# Nanobody changes at the surface of a phage tail assembly protein

The target, a phage tail assembly protein from Neisseriaceae (possibly one domain of it): MAKLKFQPNPTFKLLVSVPIAGQLEDEEVTFTVKYLTRKQLGEMVEKADESLYDYLCRSLKYLVVGWDLDVEFNEQNLDILLDNYPQIPERFKDKYLKEYLGNAEKN

The starting binder, a nanobody: QVQLQESGGGLVQAGGSLRLSCAASGNIFVFLSLGWYRQAPGKEREFVAAISDSGKTYYADSVKGRFTISRDNAKNTVYLQMNSLKPEDTAVYYCASFFRTYWGQGTQVTVSS

The two are predicted to dock like this:
């Protein structure tokens, strides 16, 4: 059993499943995401004049620093991905929160 | 189980005041930041105010200067003080956790002219 690091890794991998129109099986993307401390997570608040979608997209863009897709990770390609698959922001936030709330489920 | 429970709604005359409460229980991550939202009949649910863990506050333009969000960490409760109420503030008011993941059941606020 590995010993707890006093300083967490700055990033971790997050597997997100995406429903595909006309297909029974979801497809997956693995993001590399920032590890936020409890205090940092507590500052991720909705701002005035945002839709839910805009809030979730802004949060995703803040957290994601990489992916396993066959195209270059950059802001333009991330915008294209989110436009192509508008289900991603909600699926992403559910998976991210699960890492904090569902630690017992991993064991 | 995560739960958010609103209270403090009611009927009030225009120009009056109400204080809403949102009590959080279950997981400490639910209380990290909370927001208030409202939905009038036939309209979409809209953002009202939010407060971060450190106490930074954000308000919709329509309520700035009239509404104040605050938190009491000892009670795991967030408040919405609503002053100078107008008939257009009539709505069901909901609290929700960050990312709008967990919701309360709502409390009715009715402002009569």

The site combines helices with a loop running from target M44 to S51. Target L41, Y55, L56, L97, Y100 and L101 offer hydrophobic surface, while E43 and E46 offer acidic side chains. The nanobody meets them with its three binding loops (CDR1, CDR2 and CDR3) and part of its framework.

Every structure and every shift in binding described here comes from prediction, not measurement. Numbering is sequential along each chain and follows no antibody scheme. All changes are in the binder, and each mutant is compared with the parent sequence, the best design so far, replacing it only by coming out ahead.

## K56R

Problem. What happens when this CDR2 lysine becomes arginine?

Solution. Computed binding stays about the same. Both positive side chains only graze target E43, so there appears to be little to gain or lose.

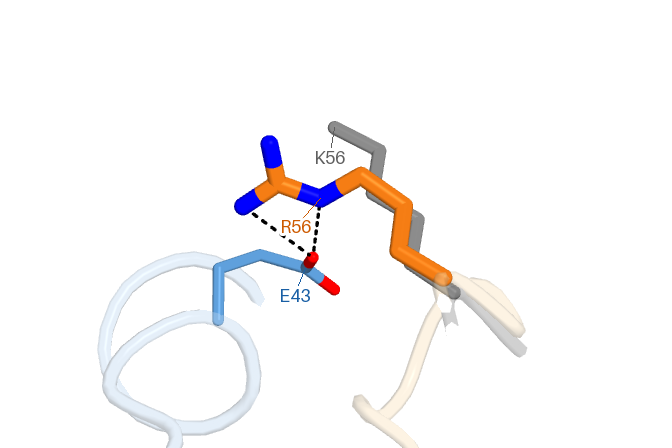
K56R beside target E43, with the old side chain gray, the new one orange and target residues blue. The close-ups each come from a single predicted structure, whose polar contacts are dashed; some don't hold up in repeat predictions, and the text doesn't count them.

## I51Y

Problem. How does tyrosine fare in place of this CDR2 isoleucine?

Solution. Predicted affinity decreases. Isoleucine brushes target V45, whereas tyrosine finds no lasting partner. Elsewhere, binder F98 gains contact with target M44, and binder F99 loses a backbone hydrogen bond to target Y55. The bulky ring may act indirectly, but the contacts leave the cause open.

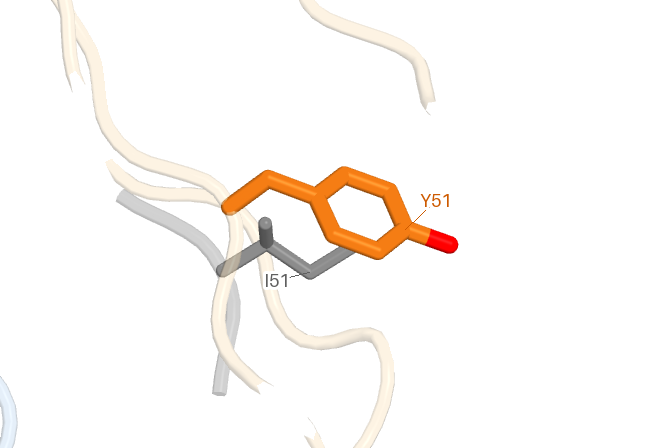
I51Y, with no target residue near enough to draw.

## F99N

Problem. What follows from exchanging a CDR3 phenylalanine for asparagine?

Solution. Computed binding goes down sharply. Phenylalanine nestles among target M44, Y55, L56, S59, K93 and L97, while the mutant cannot be placed reliably. A small polar amide probably cannot fill this largely hydrophobic pocket.

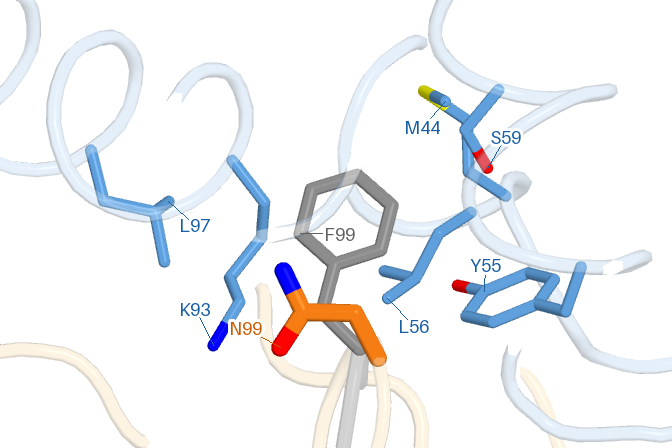
F99N among target M44, Y55, L56, S59, K93 and L97.

## R100K

Problem. How does lysine compare with arginine here in CDR3?

Solution. The mutant comes out behind in the prediction. Lysine keeps the salt bridge to target E46 and the contact with L52, and also leans on target Y55. Binder F99 finds new contacts but loses its packing and hydrogen bond with Y55, and binder Y58 leaves target K47. Charge alone seems insufficient to preserve the surrounding fit.

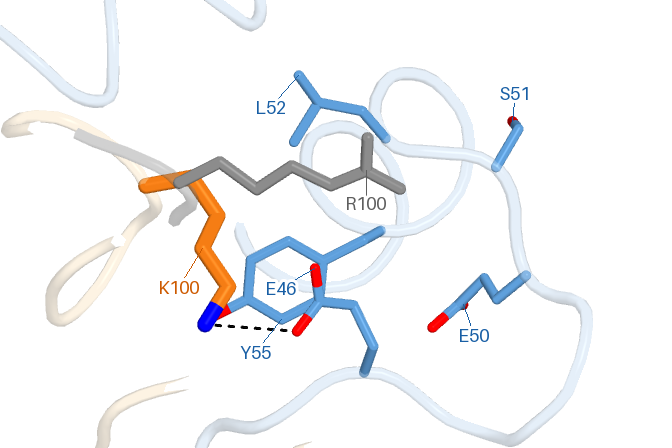
R100K near target E46, L52 and Y55.

## S52R

Problem. What does arginine do in place of this CDR2 serine?

Solution. It is predicted to be severely damaging. Serine lies against target E43 and hydrogen-bonds to it; with arginine, no dependable binding arrangement emerges. Although its charge complements glutamate, the long side chain probably lacks room.

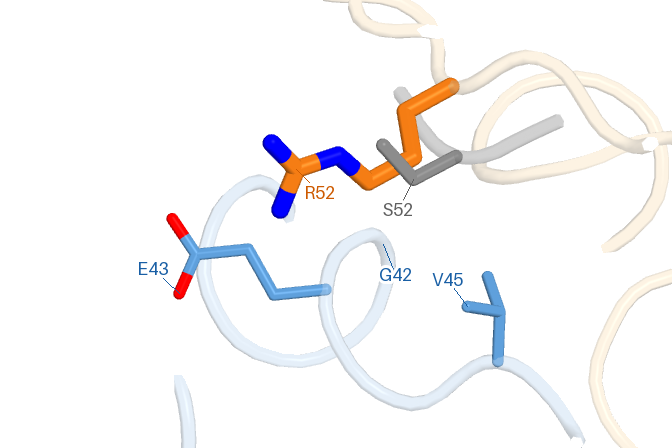
S52R beside target G42, E43 and V45.

## S33R

Problem. What happens when a CDR1 serine becomes arginine?

Solution. Predicted affinity decreases greatly. Serine sits against target V45, and the mutant's position on the target is uncertain. Such a close approach to the target loop likely calls for a small residue.

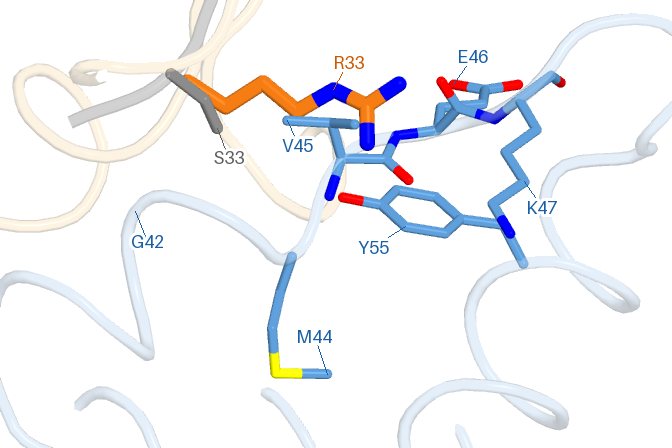
S33R laid onto the parent's pose, near target M44, V45 and E46.

## F29W

Problem. What is the effect of enlarging this CDR1 ring to tryptophan?

Solution. The change is predicted to be tolerated, with no clear gain. Phenylalanine rests on target L41, Y100 and L101, while tryptophan holds no consistent contact. The level outcome suggests that this packing contributes little.

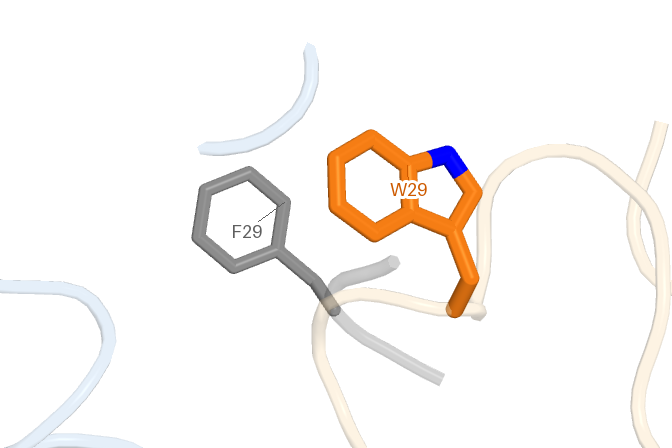
F29W with the old binder laid onto the new pose and no target residue near enough to draw.

## S52G

Problem. What comes of removing this CDR2 side chain?

Solution. Computed binding goes down. Glycine loses serine's hydrogen bond to target E43 and only skims G42, E43 and V45. Together with S52R, this suggests that both compact size and the hydroxyl matter.

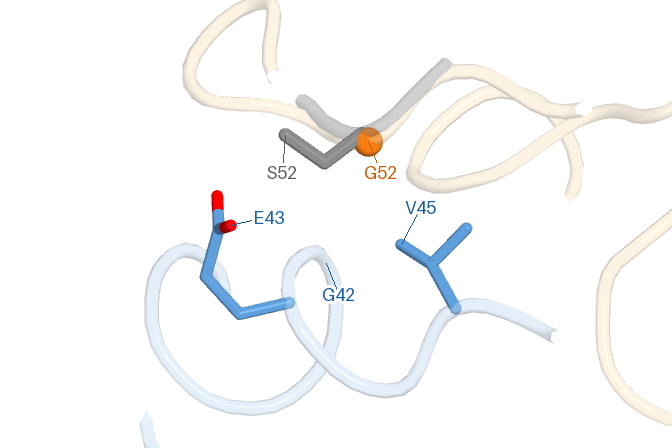
S52G beside target G42, E43 and V45.

## R100L

Problem. How does leucine fare in place of the CDR3 arginine?

Solution. It comes out far behind in the prediction. No trustworthy complex emerges. Leucine could in principle suit arginine's hydrophobic neighbor, target L52, but it cannot form the salt bridge to target E46, a likely source of the loss.

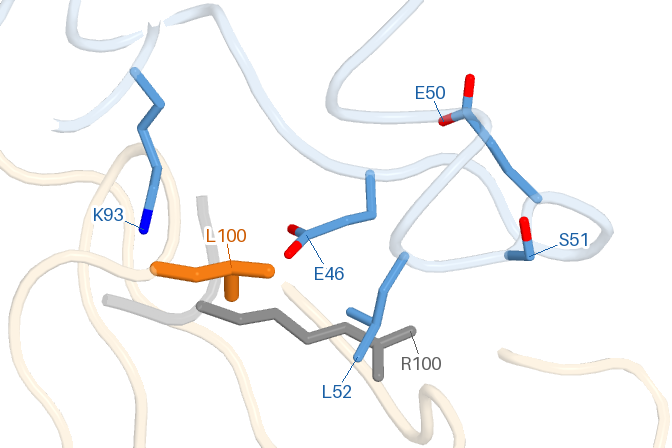
R100L near target E46, L52 and K93.

## S54N

Problem. What happens when this CDR2 hydroxyl gives way to an amide?

Solution. Predicted affinity decreases steeply. Serine holds target E43 through backbone and side-chain hydrogen bonds, whereas the mutant has no reliable placement. Asparagine can also donate hydrogen bonds, so its size or geometry may be the obstacle.

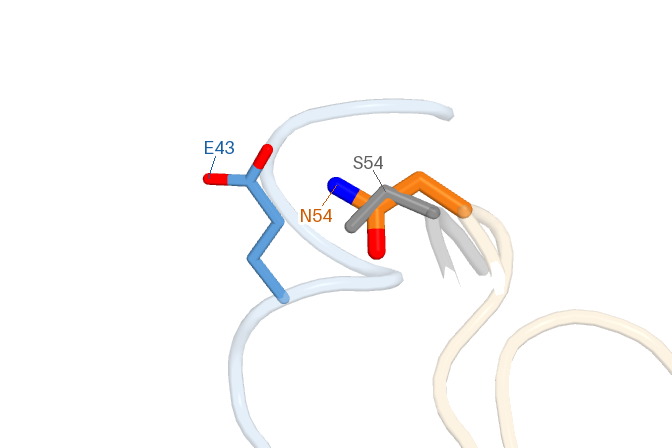
S54N beside target E43.

## T101W

Problem. What does tryptophan do in place of this CDR3 threonine?

Solution. The change is predicted to be damaging. Tryptophan keeps contact with target L97 and adds D94, while binder F29 reaches target R38. However, threonine's hydrogen bond to target K93 disappears. That loss or the added bulk may outweigh the new packing.

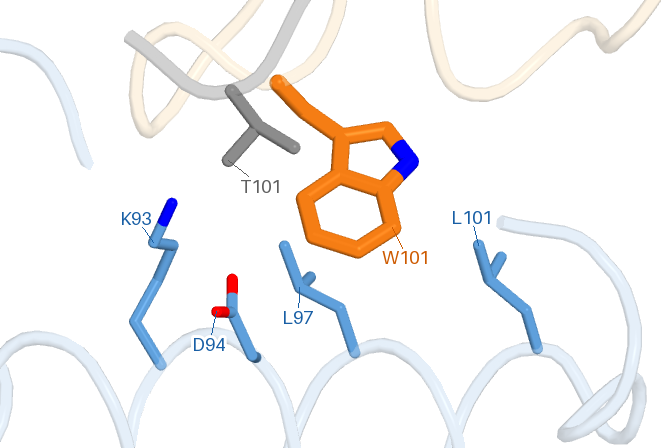
T101W near target K93, D94, L97 and L101.

## R100N

Problem. How does asparagine compare with the CDR3 arginine?

Solution. Computed binding goes far down. Arginine reaches target E46 and L52, but the mutant settles into no convincing arrangement. Both neutral replacements fare worse than lysine, which points to a need for positive charge on a long side chain.

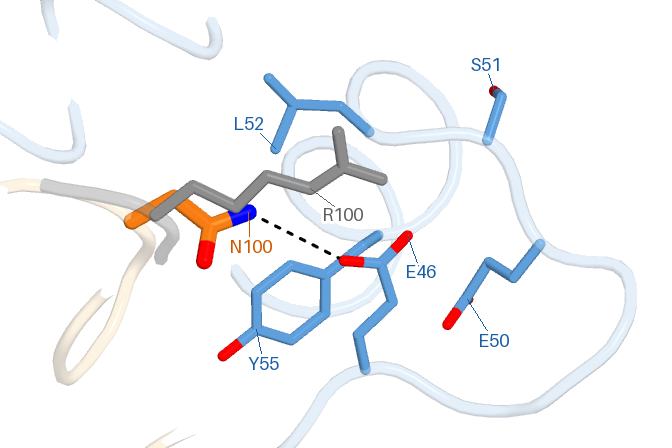
R100N near target E46, L52 and Y55.

## Y58N

Problem. What follows from exchanging this CDR2 tyrosine for asparagine?

Solution. Predicted affinity increases, and Y58N enters the parent sequence. Packing against target V45 and K47 gives way to a hydrogen bond with the backbone of target E46. Binder F98 also gains target M44, while binder F99 loses its backbone hydrogen bond to target Y55. Loops often leave backbone groups available, which may explain why a short amide suits this spot.

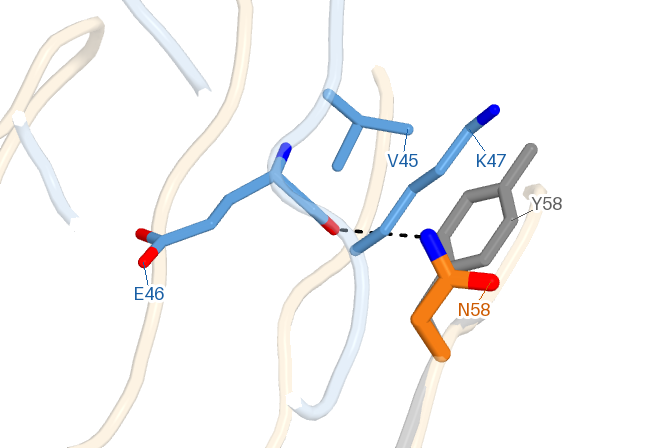
Y58N beside target V45, E46 and K47.

## T101S

Problem. What happens when this CDR3 threonine loses its methyl group?

Solution. The prediction is essentially level, so threonine stays. In the current parent it only brushes target K93 and L97, as does serine. Binder F99 gains contact with target M44 without evident benefit. The methyl group appears dispensable.

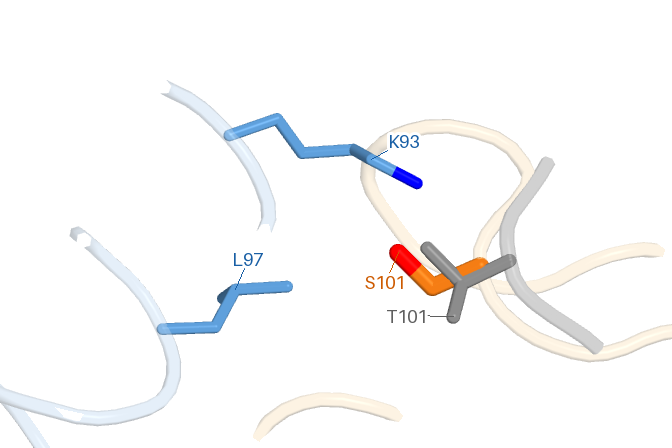
T101S near target K93 and L97.

## V30G

Problem. How does glycine fare in place of this CDR1 valine?

Solution. The change is predicted to be advantageous and joins Y58N in the parent sequence. Neither residue makes lasting contact with the target, although binder D61 no longer sits near the similarly negative target D49. Glycine may let CDR1 bend more comfortably, but local contacts do not explain the gain.

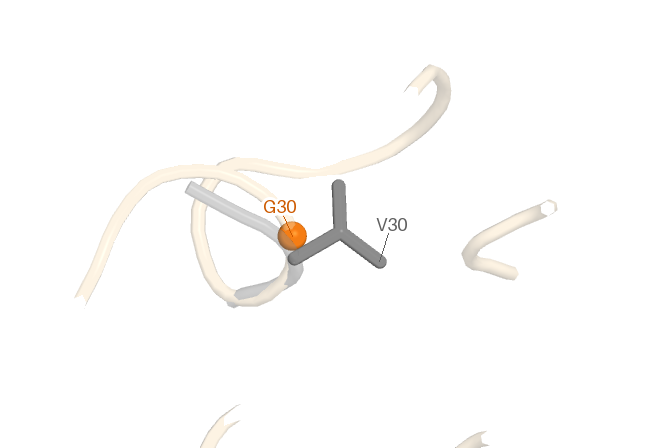
V30G, with no target residue near enough to draw.

## D53L

Problem. What comes of replacing this CDR2 aspartate with leucine?

Solution. Computed binding goes up, and the parent sequence takes on D53L. Aspartate forms a salt bridge with target R38 but also lies near the negative target E43. Leucine gives up both interactions while keeping the packing and backbone hydrogen bond with target G42. Elsewhere, binder T101 settles against target L97, and binder D61 again approaches target D49. Relief from repulsion at E43 may be worth more than the salt bridge.

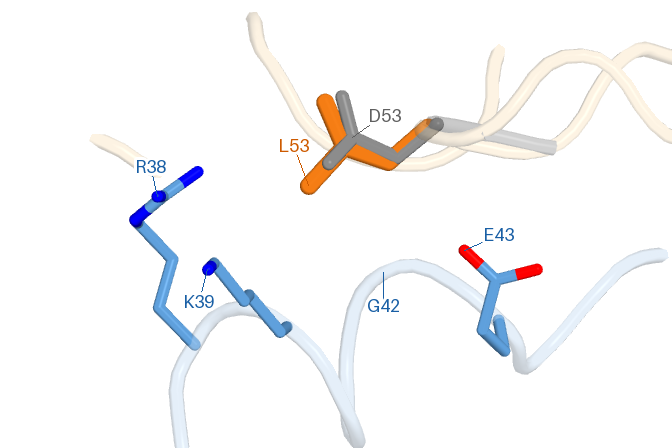
D53L near target R38, K39, G42 and E43.

## A50L

Problem. What is the effect of enlarging this CDR2 alanine to leucine?

Solution. The mutant comes out behind in the prediction. Leucine presses on target V45 and E46, which alanine only grazes, and binder N27 gains target L101. But binder S33 loses both its packing against V45 and its hydrogen bond to the target M44 backbone, and binder F47 loses target K47. The extra bulk seems to displace its neighbors' contacts.

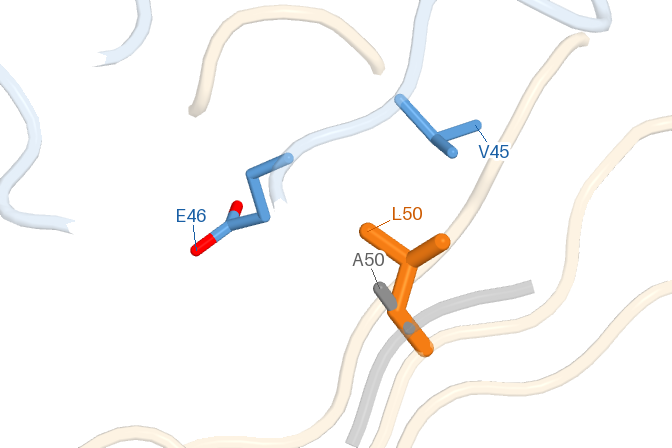
A50L beside target V45 and E46.

## F99Y

Problem. What happens when this CDR3 ring acquires a hydroxyl?

Solution. Predicted affinity decreases. Tyrosine stays in the pocket, trades target M44 for L97 and hydrogen-bonds to target S59. Among other shifts, binder F47 loses target K47. The new bond may not repay the cost of burying a polar group, consistent with F99N in suggesting a preference for a nonpolar ring.

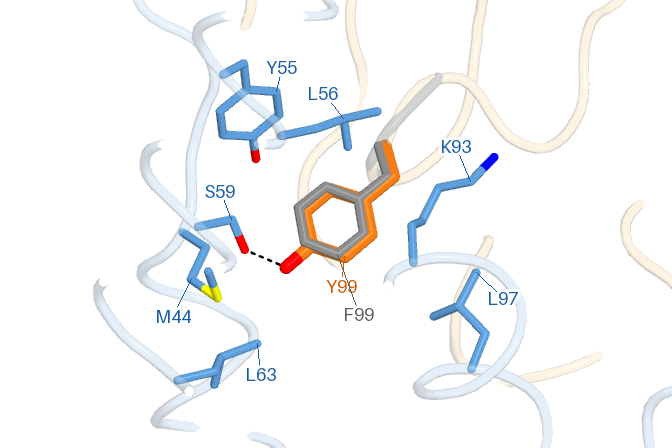
F99Y among target M44, Y55, L56, S59, K93 and L97.

## F29V

Problem. How does valine compare with this CDR1 phenylalanine?

Solution. Computed binding hardly moves, and the parent sequence stands. Phenylalanine now rests on target L97, Y100 and L101; valine merely skims the two leucines, and binder T101 loses its packing against L97. As with F29W, the ring's contacts appear dispensable.

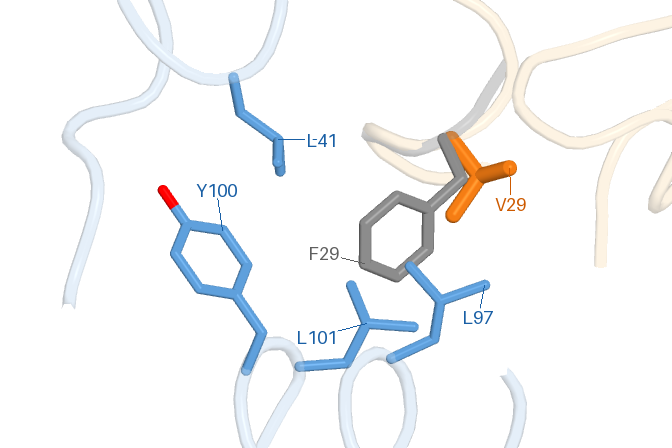
F29V near target L41, L97, Y100 and L101.

## V30G, D53L and Y58N together

The best design carries these changes and comes out far ahead of the start in the prediction: QVQLQESGGGLVQAGGSLRLSCAASGNIFGFLSLGWYRQAPGKEREFVAAISLSGKTNYADSVKGRFTISRDNAKNTVYLQMNSLKPEDTAVYYCASFFRTYWGQGTQVTVSS

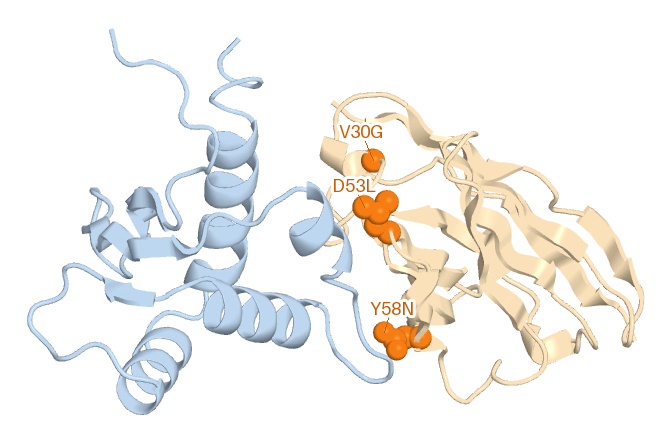
The final complex, with the target pale blue, the binder pale orange and the changed side chains as orange spheres.

## What this target wants from a binder

In CDR3, the predictions favor phenylalanine at binder position 99, filling the pocket around target M44, Y55 and L56, and arginine at 100, paired with target E46. Even their close relatives, tyrosine and lysine, lower predicted affinity.

Along target G42 to K47, the predictions favor compact residues: binder S52 and S54 hydrogen-bonding to target E43, binder S33 and N58 engaging the loop's backbone, and alanine over leucine at binder 50. Framework Y37 and F47 also contact this loop, though no mutant tests them. Binder 53 is predicted to do better with leucine than aspartate, and binder 30 with glycine than valine. Binder 29 accepts hydrophobic residues of varied size, and 101 accepts threonine or serine.

The predictions argue against added bulk at binder 33, 50, 51, 52, 54 and 101, against removing the hydroxyl at 52 or the charge at 100, and against polar groups at 99.